User: How does a nanobody grip a surface where greasy helical side chains sit among carboxylates, amides and exposed loop backbone? The target is an aminotransferase class III-fold pyridoxal phosphate-dependent enzyme from an Actinomycetes bacterium, possibly just one domain.

Target sequence: MANLKLMDANDTVGNAAHLGDVLGQRLAPLESHQGVVEVRRLGTMTGIEVSPVDGLERTGFEICQIMKNNGVLTRPLGDVVVLMPPLAMNDTDLNTVVDVCISAIDQVTG

Starting nanobody: QVQLVESGGSLVQPGGSLRLSCAASGRTSSISSIGWFRQAPGKEREFVAAIWWVVGNTNYADSAKGRFTLSRDNTKNTVYLQMNSLKPDDTAVYYCAARRLGIRGSGLEEYDYWGQGTQVTVSS

This is the structural model for those sequences.
Amino acid sequence: MANLKLMDANDTVGNAAHLGDVLGQRLAPLESHQGVVEVRRLGTMTGIEVSPVDGLERTGFEICQIMKNNGVLTRPLGDVVVLMPPLAMNDTDLNTVVDVCISAIDQVTG
Amino acid sequence: QVQLVESGGSLVQPGGSLRLSCAASGRTSSISSIGWFRQAPGKEREFVAAIWWVVGNTNYADSAKGRFTLSRDNTKNTVYLQMNSLKPDDTAVYYCAARRLGIRGSGLEEYDYWGQGTQVTVSS
Repeated sequence: MANLKLMDANDTVGNAAHLGDVLGQRLAPLESHQGVVEVRRLGTMTGIEVSPVDGLERTGFEICQIMKNNGVLTRPLGDVVVLMPPLAMNDTDLNTVVDVCISAIDQVTG
Repeated sequence: QVQLVESGGSLVQPGGSLRLSCAASGRTSSISSIGWFRQAPGKEREFVAAIWWVVGNTNYADSAKGRFTLSRDNTKNTVYLQMNSLKPDDTAVYYCAARRLGIRGSGLEEYDYWGQGTQVTVSS
């Protein structure tokens, strides 16, 4: 009985859905970004495909290096920047992740 | 709308130093980067330096490298251009400008918002 009440009080599933909604809203500017081909999202798992940059062979890698230098660790898949925030992440940290991601993409593809 | 106001322009002697400020207001969340440009009499406006608003990376024209330093104070929405070892050739009106998120390119045409300019004069 106590375990079920504790599980209800810790709504981790609801937070994951909330993070997905926030990601959708905060990433919306990328849909009109000239350096972004497509944003694909399933829940909190997000893939941002970026346009090729003349003279740059590893565009996704360069973006992720800038993000790492700003405290956001993620992995590229070629020209796709992948975001997979932890399910328990709060809104402040998520906003930081998104702000850093958008700025890094903007710098590299601009 | 983003508004930009430059300040700090002055008369200085060769070898002197000066710090310019660019205060941003309005919809500052739409800013990608802030650039400094300058225009000497009879010349075209030229790039000096730029700083990306969130990640803080900087880029400098060859004429500015080693002498000028950009920095940002996010709590004041202000960018500073520290200019050292000033030369008479640095005499110009200095403008700050803002580039919106999502625009590709680094030329003058990519900057949508401009300040009024501040005069820097390097002379004896």

Expert: It has to cover nonpolar patches while giving buried polar groups partners to replace water. Here CDR2 lies against the target's helices, while CDR3 spans helical D106 and loop residue Q34. All structures and binding outcomes here are computed predictions, not measurements. Numbering runs sequentially along each chain, without an antibody scheme, and substitutions always belong to the binder.

User: What happens with V54T, L101N and G102L?

Expert: V54 rests on the target's D99, V100 and S103, and L101 on its I102 and D106. G102's backbone hydrogen-bonds to target Q34 and D106. The variant comes out far behind in the prediction, with no reliable pose. Leucine may crowd the glycine's close approach, though the effects cannot be separated.

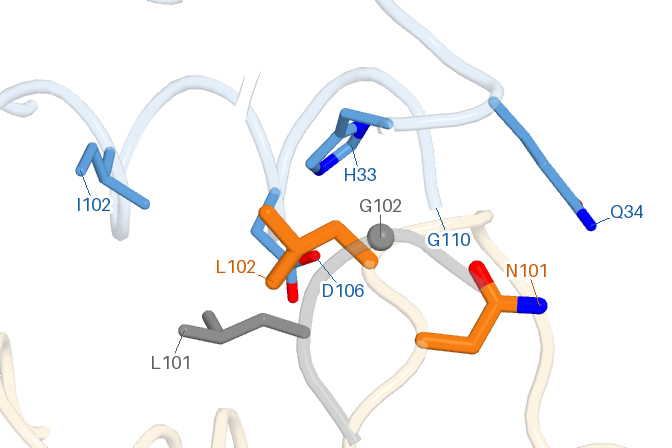
G102L and L101N overlaid on the parent's pose near target Q34, I102 and D106, with old side chains gray, new ones orange and target residues blue. These views use one predicted model apiece and draw its polar contacts as dashes; some don't hold up in repeat predictions, and the text doesn't count them.

User: What about L101F, G102D and I103V?

Expert: Besides L101 and G102, this replaces I103, which only grazes the target's Q34, D106 and G110. The modelled interaction gets much weaker, and placement becomes uncertain. One possible cause is an aspartate beside the target's acidic D106.

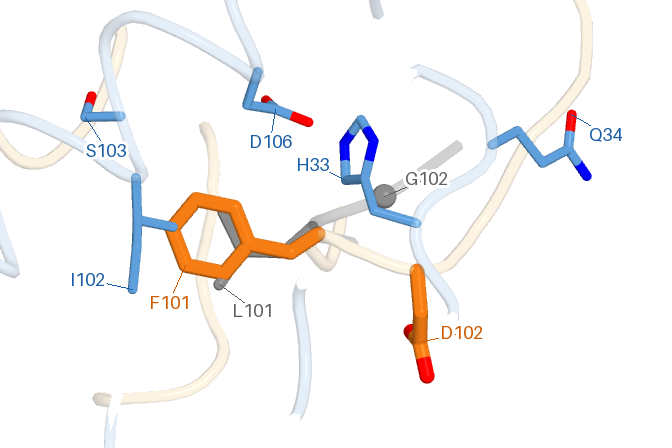
L101F and G102D near target Q34, I102 and D106.

User: And I103E alone?

Expert: It swaps that lightly touching isoleucine for an acid, and is computed to be unfavorable. No dependable pose emerges. The extra negative charge may suit this particular sequence poorly, but contacts offer no explanation.

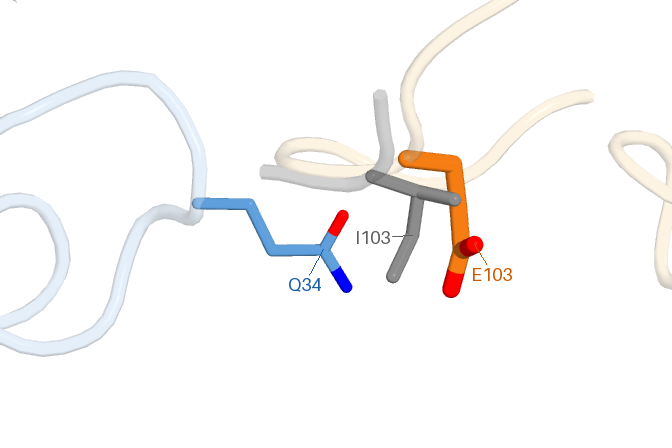
I103E beside target Q34.

User: How do G102Y and I103Y fare?

Expert: Aromatic rings replace the backbone-bonding glycine and its loosely engaged neighbor. This variant falls far behind in the prediction, without a settled pose. The rings may be too bulky to let the backbone reach target Q34.

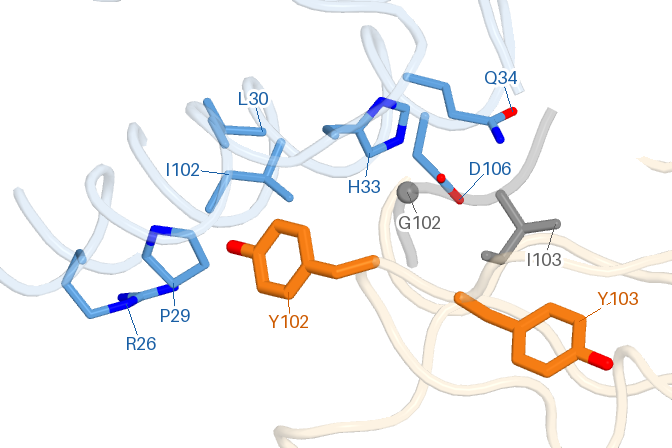
G102Y and I103Y near target H33, Q34 and D106.

User: What do R99Y and L101K do?

Expert: R99 forms a salt bridge with the target's D106, which L101 also touches. The pair is computed to be strongly unfavorable, and docking is uncertain. Lysine evidently does not compensate, although either substitution could be responsible.

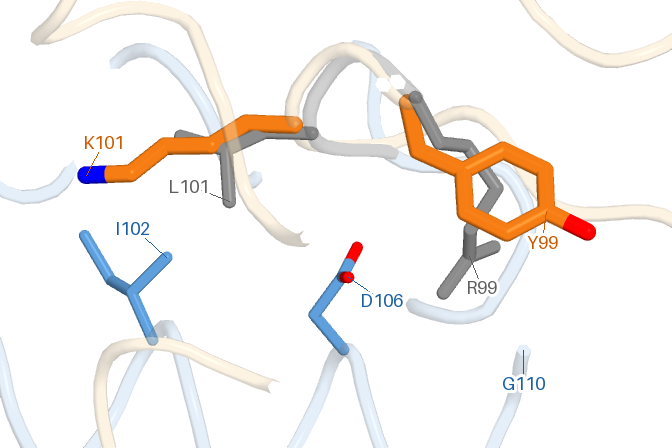
L101K and R99Y overlaid on the parent's pose near target I102, D106 and G110.

User: How about V54H with R104Y?

Expert: V54 sits on the helix, while R104 lies against target Q34 and hydrogen-bonds to it and to the backbone of target P52 and T109. The modelled interaction weakens greatly, leaving no credible pose. Tyrosine probably cannot reproduce arginine's spread of donors, and histidine may fit valine's spot badly.

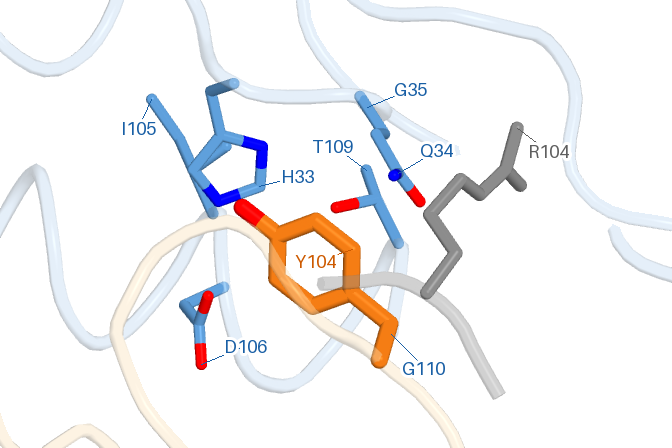
R104Y overlaid on the parent's pose near target Q34, G35 and T109.

User: And R99M with R104N?

Expert: These remove the arginines that reach target D106 and the loop backbone. The prediction puts the variant far behind, with its position unresolved. Lost positive charge and asparagine's short reach are both plausible causes.

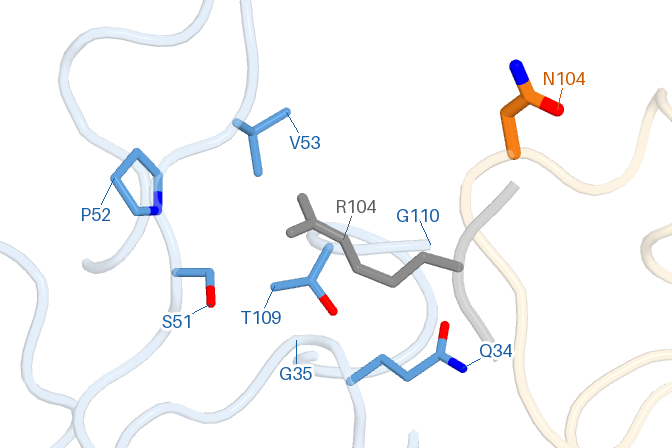
R104N overlaid on the parent's pose near target Q34, P52 and T109.

User: What does L101S do?

Expert: It replaces the leucine lying on target I102 and D106. The variant comes out ahead in the prediction and becomes the parent sequence. S101 hydrogen-bonds to D106, so a hydroxyl may suit that carboxylate better than leucine does. Meanwhile, the binder's R99 loses its salt bridge, S32 trades its hydrogen bond to D106 for packing, and W52 now also leans on D106.

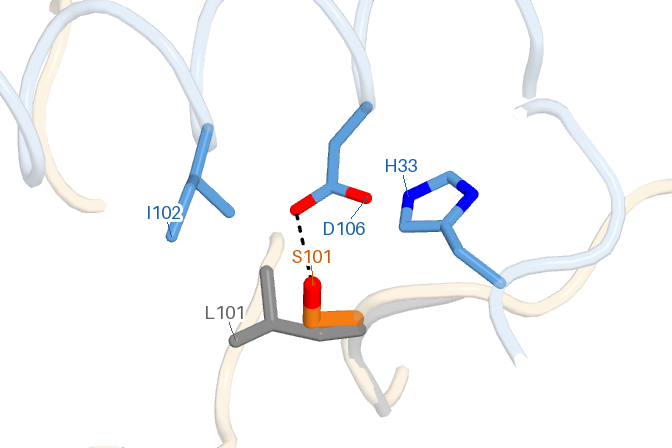
L101S near target H33, I102 and D106.

User: What about R104P?

Expert: R104 now lies against target Q34, G35 and T109, keeping its hydrogen bonds. Proline is computed to be highly unfavorable, and yields no trustworthy pose. It removes both the guanidinium and the backbone NH while constraining the loop, which likely dismantles this anchor.

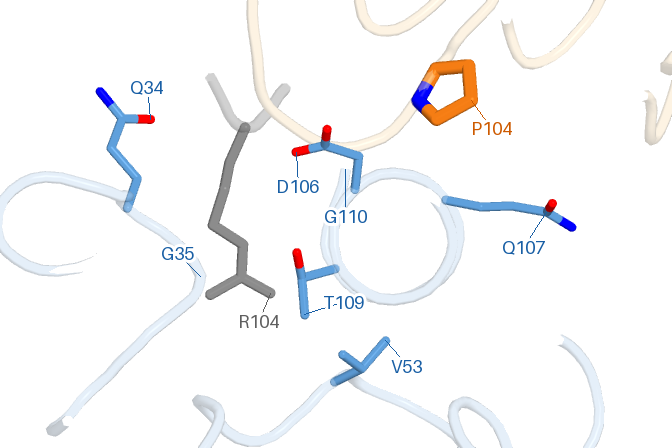
R104P overlaid on the parent's pose near target Q34, G35 and T109.

User: How do W52I, G102P and I103R fare?

Expert: W52 covers target D106 and Q107, G102 bonds to target H33, Q34 and D106, and I103 brushes the edge. The modelled interaction becomes far weaker, with no clear placement. Losing the broad ring or the glycine's backbone NH could each contribute.

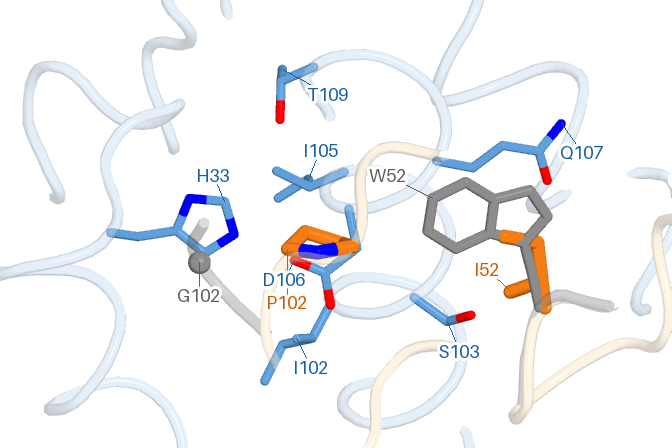
G102P and W52I overlaid on the parent's pose near target H33, D106 and Q107.

User: And W52Y with G102S?

Expert: These are milder replacements for the ring over target Q107 and the glycine against the target loop. The variant lands far behind in the prediction, again poorly placed. At least one position seems to need a precise shape.

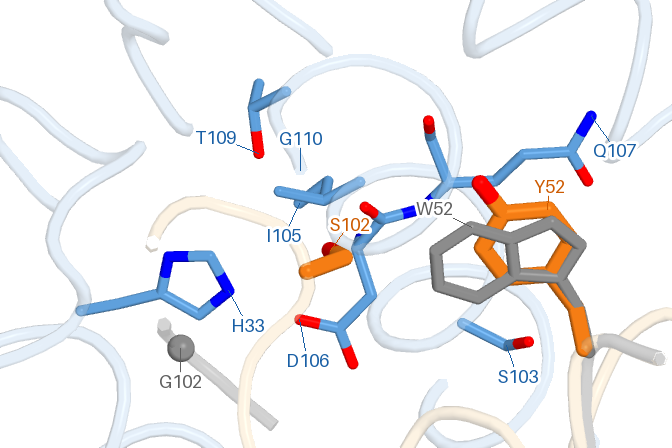
W52Y and G102S overlaid on the parent's pose near target H33, D106 and Q107.

User: What happens with S32H, W52N and R104H?

Expert: S32 and W52 both touch target D106, while R104 holds the loop backbone. The combination is computed to be very unfavorable, with no convincing pose. Asparagine covers less than tryptophan and histidine reaches less far than arginine, but neither effect is isolated.

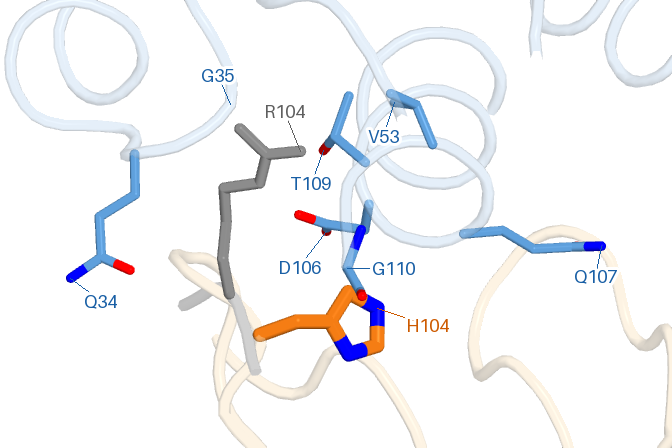
R104H overlaid on the parent's pose near target Q34, G35 and T109.

User: What about R99L?

Expert: In this parent, R99 merely rests against target G110. The modelled interaction gets much weaker, and the pose is uncertain. That modest contact hardly explains the loss, so arginine may supply useful charge or support CDR3's shape.

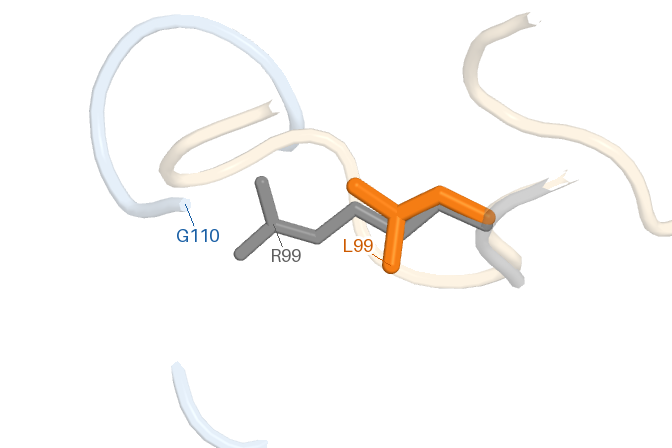
R99L overlaid on the parent's pose near target G110.

User: And D112Q?

Expert: D112 has no lasting contact with the target. The prediction is essentially unchanged, and the parent sequence stays. Glutamine makes no steady contact either, which fits a position outside the interface.

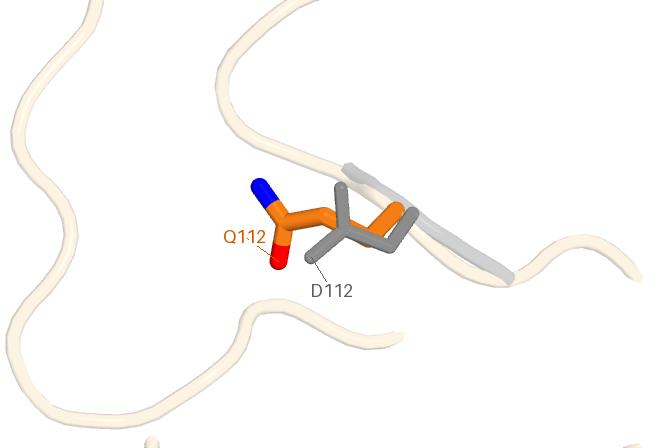
D112Q, with no target residue close enough to draw.

User: How do W52S, R99I and G105Q fare?

Expert: W52 covers target D106 and Q107, R99 touches target G110, and G105 just skims it. The variant comes out far behind in the prediction, lacking a reliable pose. Losing R99 may suffice, as R99L suggests, and serine also gives up tryptophan's broad surface.

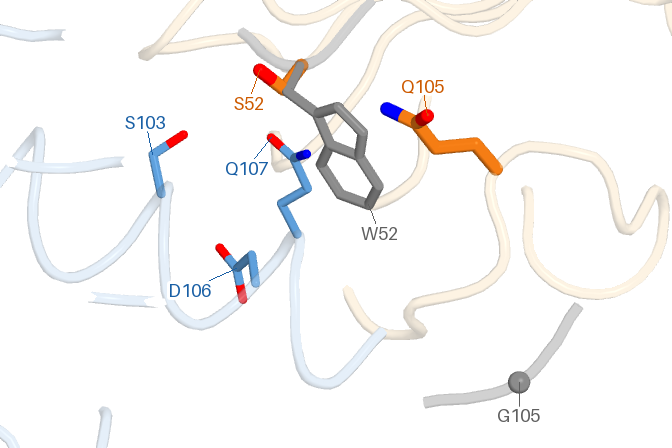
W52S and G105Q overlaid on the parent's pose near target S103, D106 and Q107.

User: What about I103E, E110V and D112Q together?

Expert: I103 grazes target Q34 and G110, while the binder's E110 and D112 make no steady contact. The modelled interaction gets stronger, and this becomes the parent sequence. E103 hydrogen-bonds to Q34, while V110 and Q112 remain unengaged. Since I103E alone was unfavorable earlier, context seems to matter: removing other acids may offset its charge, or S101 may position it differently.

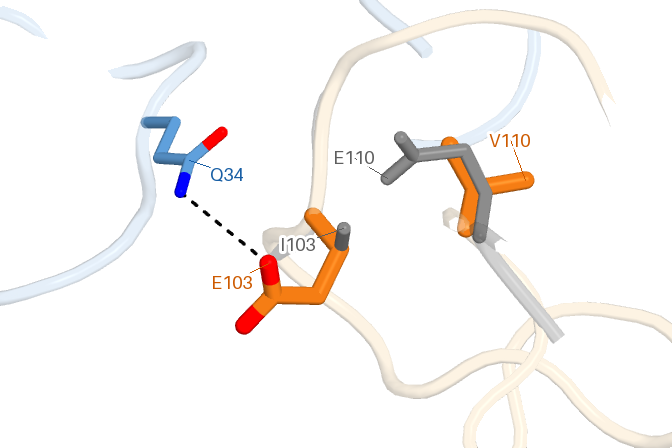
I103E and E110V, with target Q34.

User: And S32A with S101Q?

Expert: S32 sits against target D106, and S101 hydrogen-bonds to it. The pair is computed to be favorable and is carried forward. A32 keeps the packing, while Q101 gives up the hydrogen bond and lies on target I102 and D106. Glutamine may combine leucine's reach with a polar tip, although alanine could share the credit.

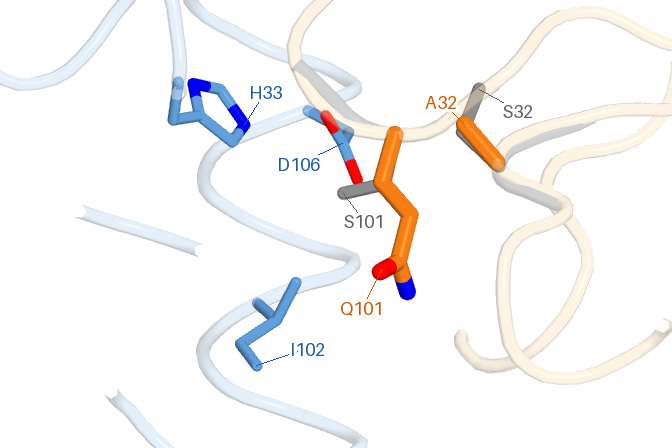
S101Q and S32A near target H33, I102 and D106.

User: What do V55T and Q101F do?

Expert: V55 nestles against target I66, N70, V100 and S103, with its backbone bonded to S103. Q101 lies on target I102 and D106. The prediction places this variant far behind, without a dependable pose. A hydroxyl may suit the largely greasy patch poorly, or phenylalanine may crowd D106.

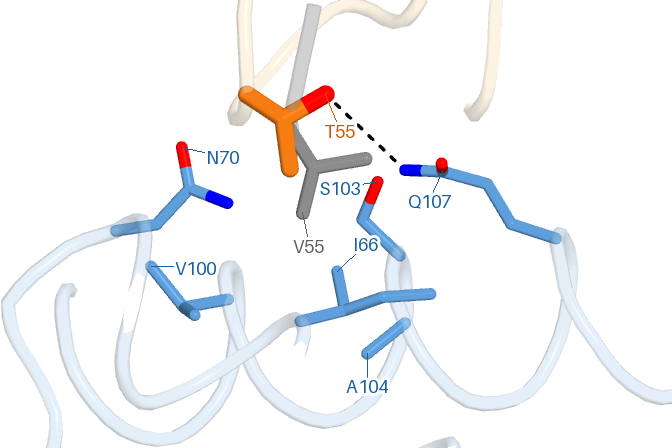
V55T near target I66, N70, V100 and S103.

User: Which design is best overall, and what does this target want?

Expert: The best carries S32A, L101Q, I103E, E110V and D112Q. It comes out far ahead of the start in the prediction, with moderate confidence in its interface.

Final sequence: QVQLVESGGSLVQPGGSLRLSCAASGRTSSIASIGWFRQAPGKEREFVAAIWWVVGNTNYADSAKGRFTLSRDNTKNTVYLQMNSLKPDDTAVYYCAARRQGERGSGLEVYQYWGQGTQVTVSS

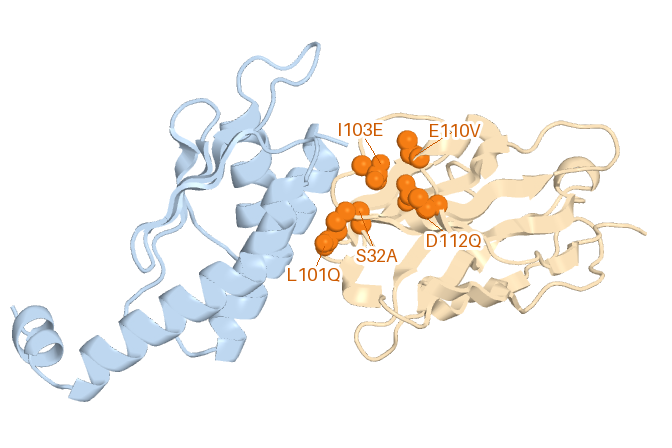
The final complex, with the target pale blue, the binder pale orange and side chains that differ from the start as orange spheres.

The predictions favor keeping CDR2's packing: a broad W52 over target D106 and Q107, compact nonpolar V54 and V55 on the helices, and N57's amide bonded to target Q107. In CDR3, they favor G102 for close backbone bonding and R104 for reaching the target's backbone at P52 and T109. The evidence for W52, V54, V55 and G102 comes from contacts and combined substitutions, and N57 is never varied.

Around target D106, the predictions favor a small residue at binder position 32 and serine or glutamine at 101, though polarity alone guarantees nothing. Glutamate at 103 can engage target Q34, but is favored only alongside other changes, including fewer acids elsewhere in CDR3. The changes to avoid, by these predictions, are adding a side chain at 102, shrinking W52, and replacing R104 or R99, even though R99 shows little direct contact.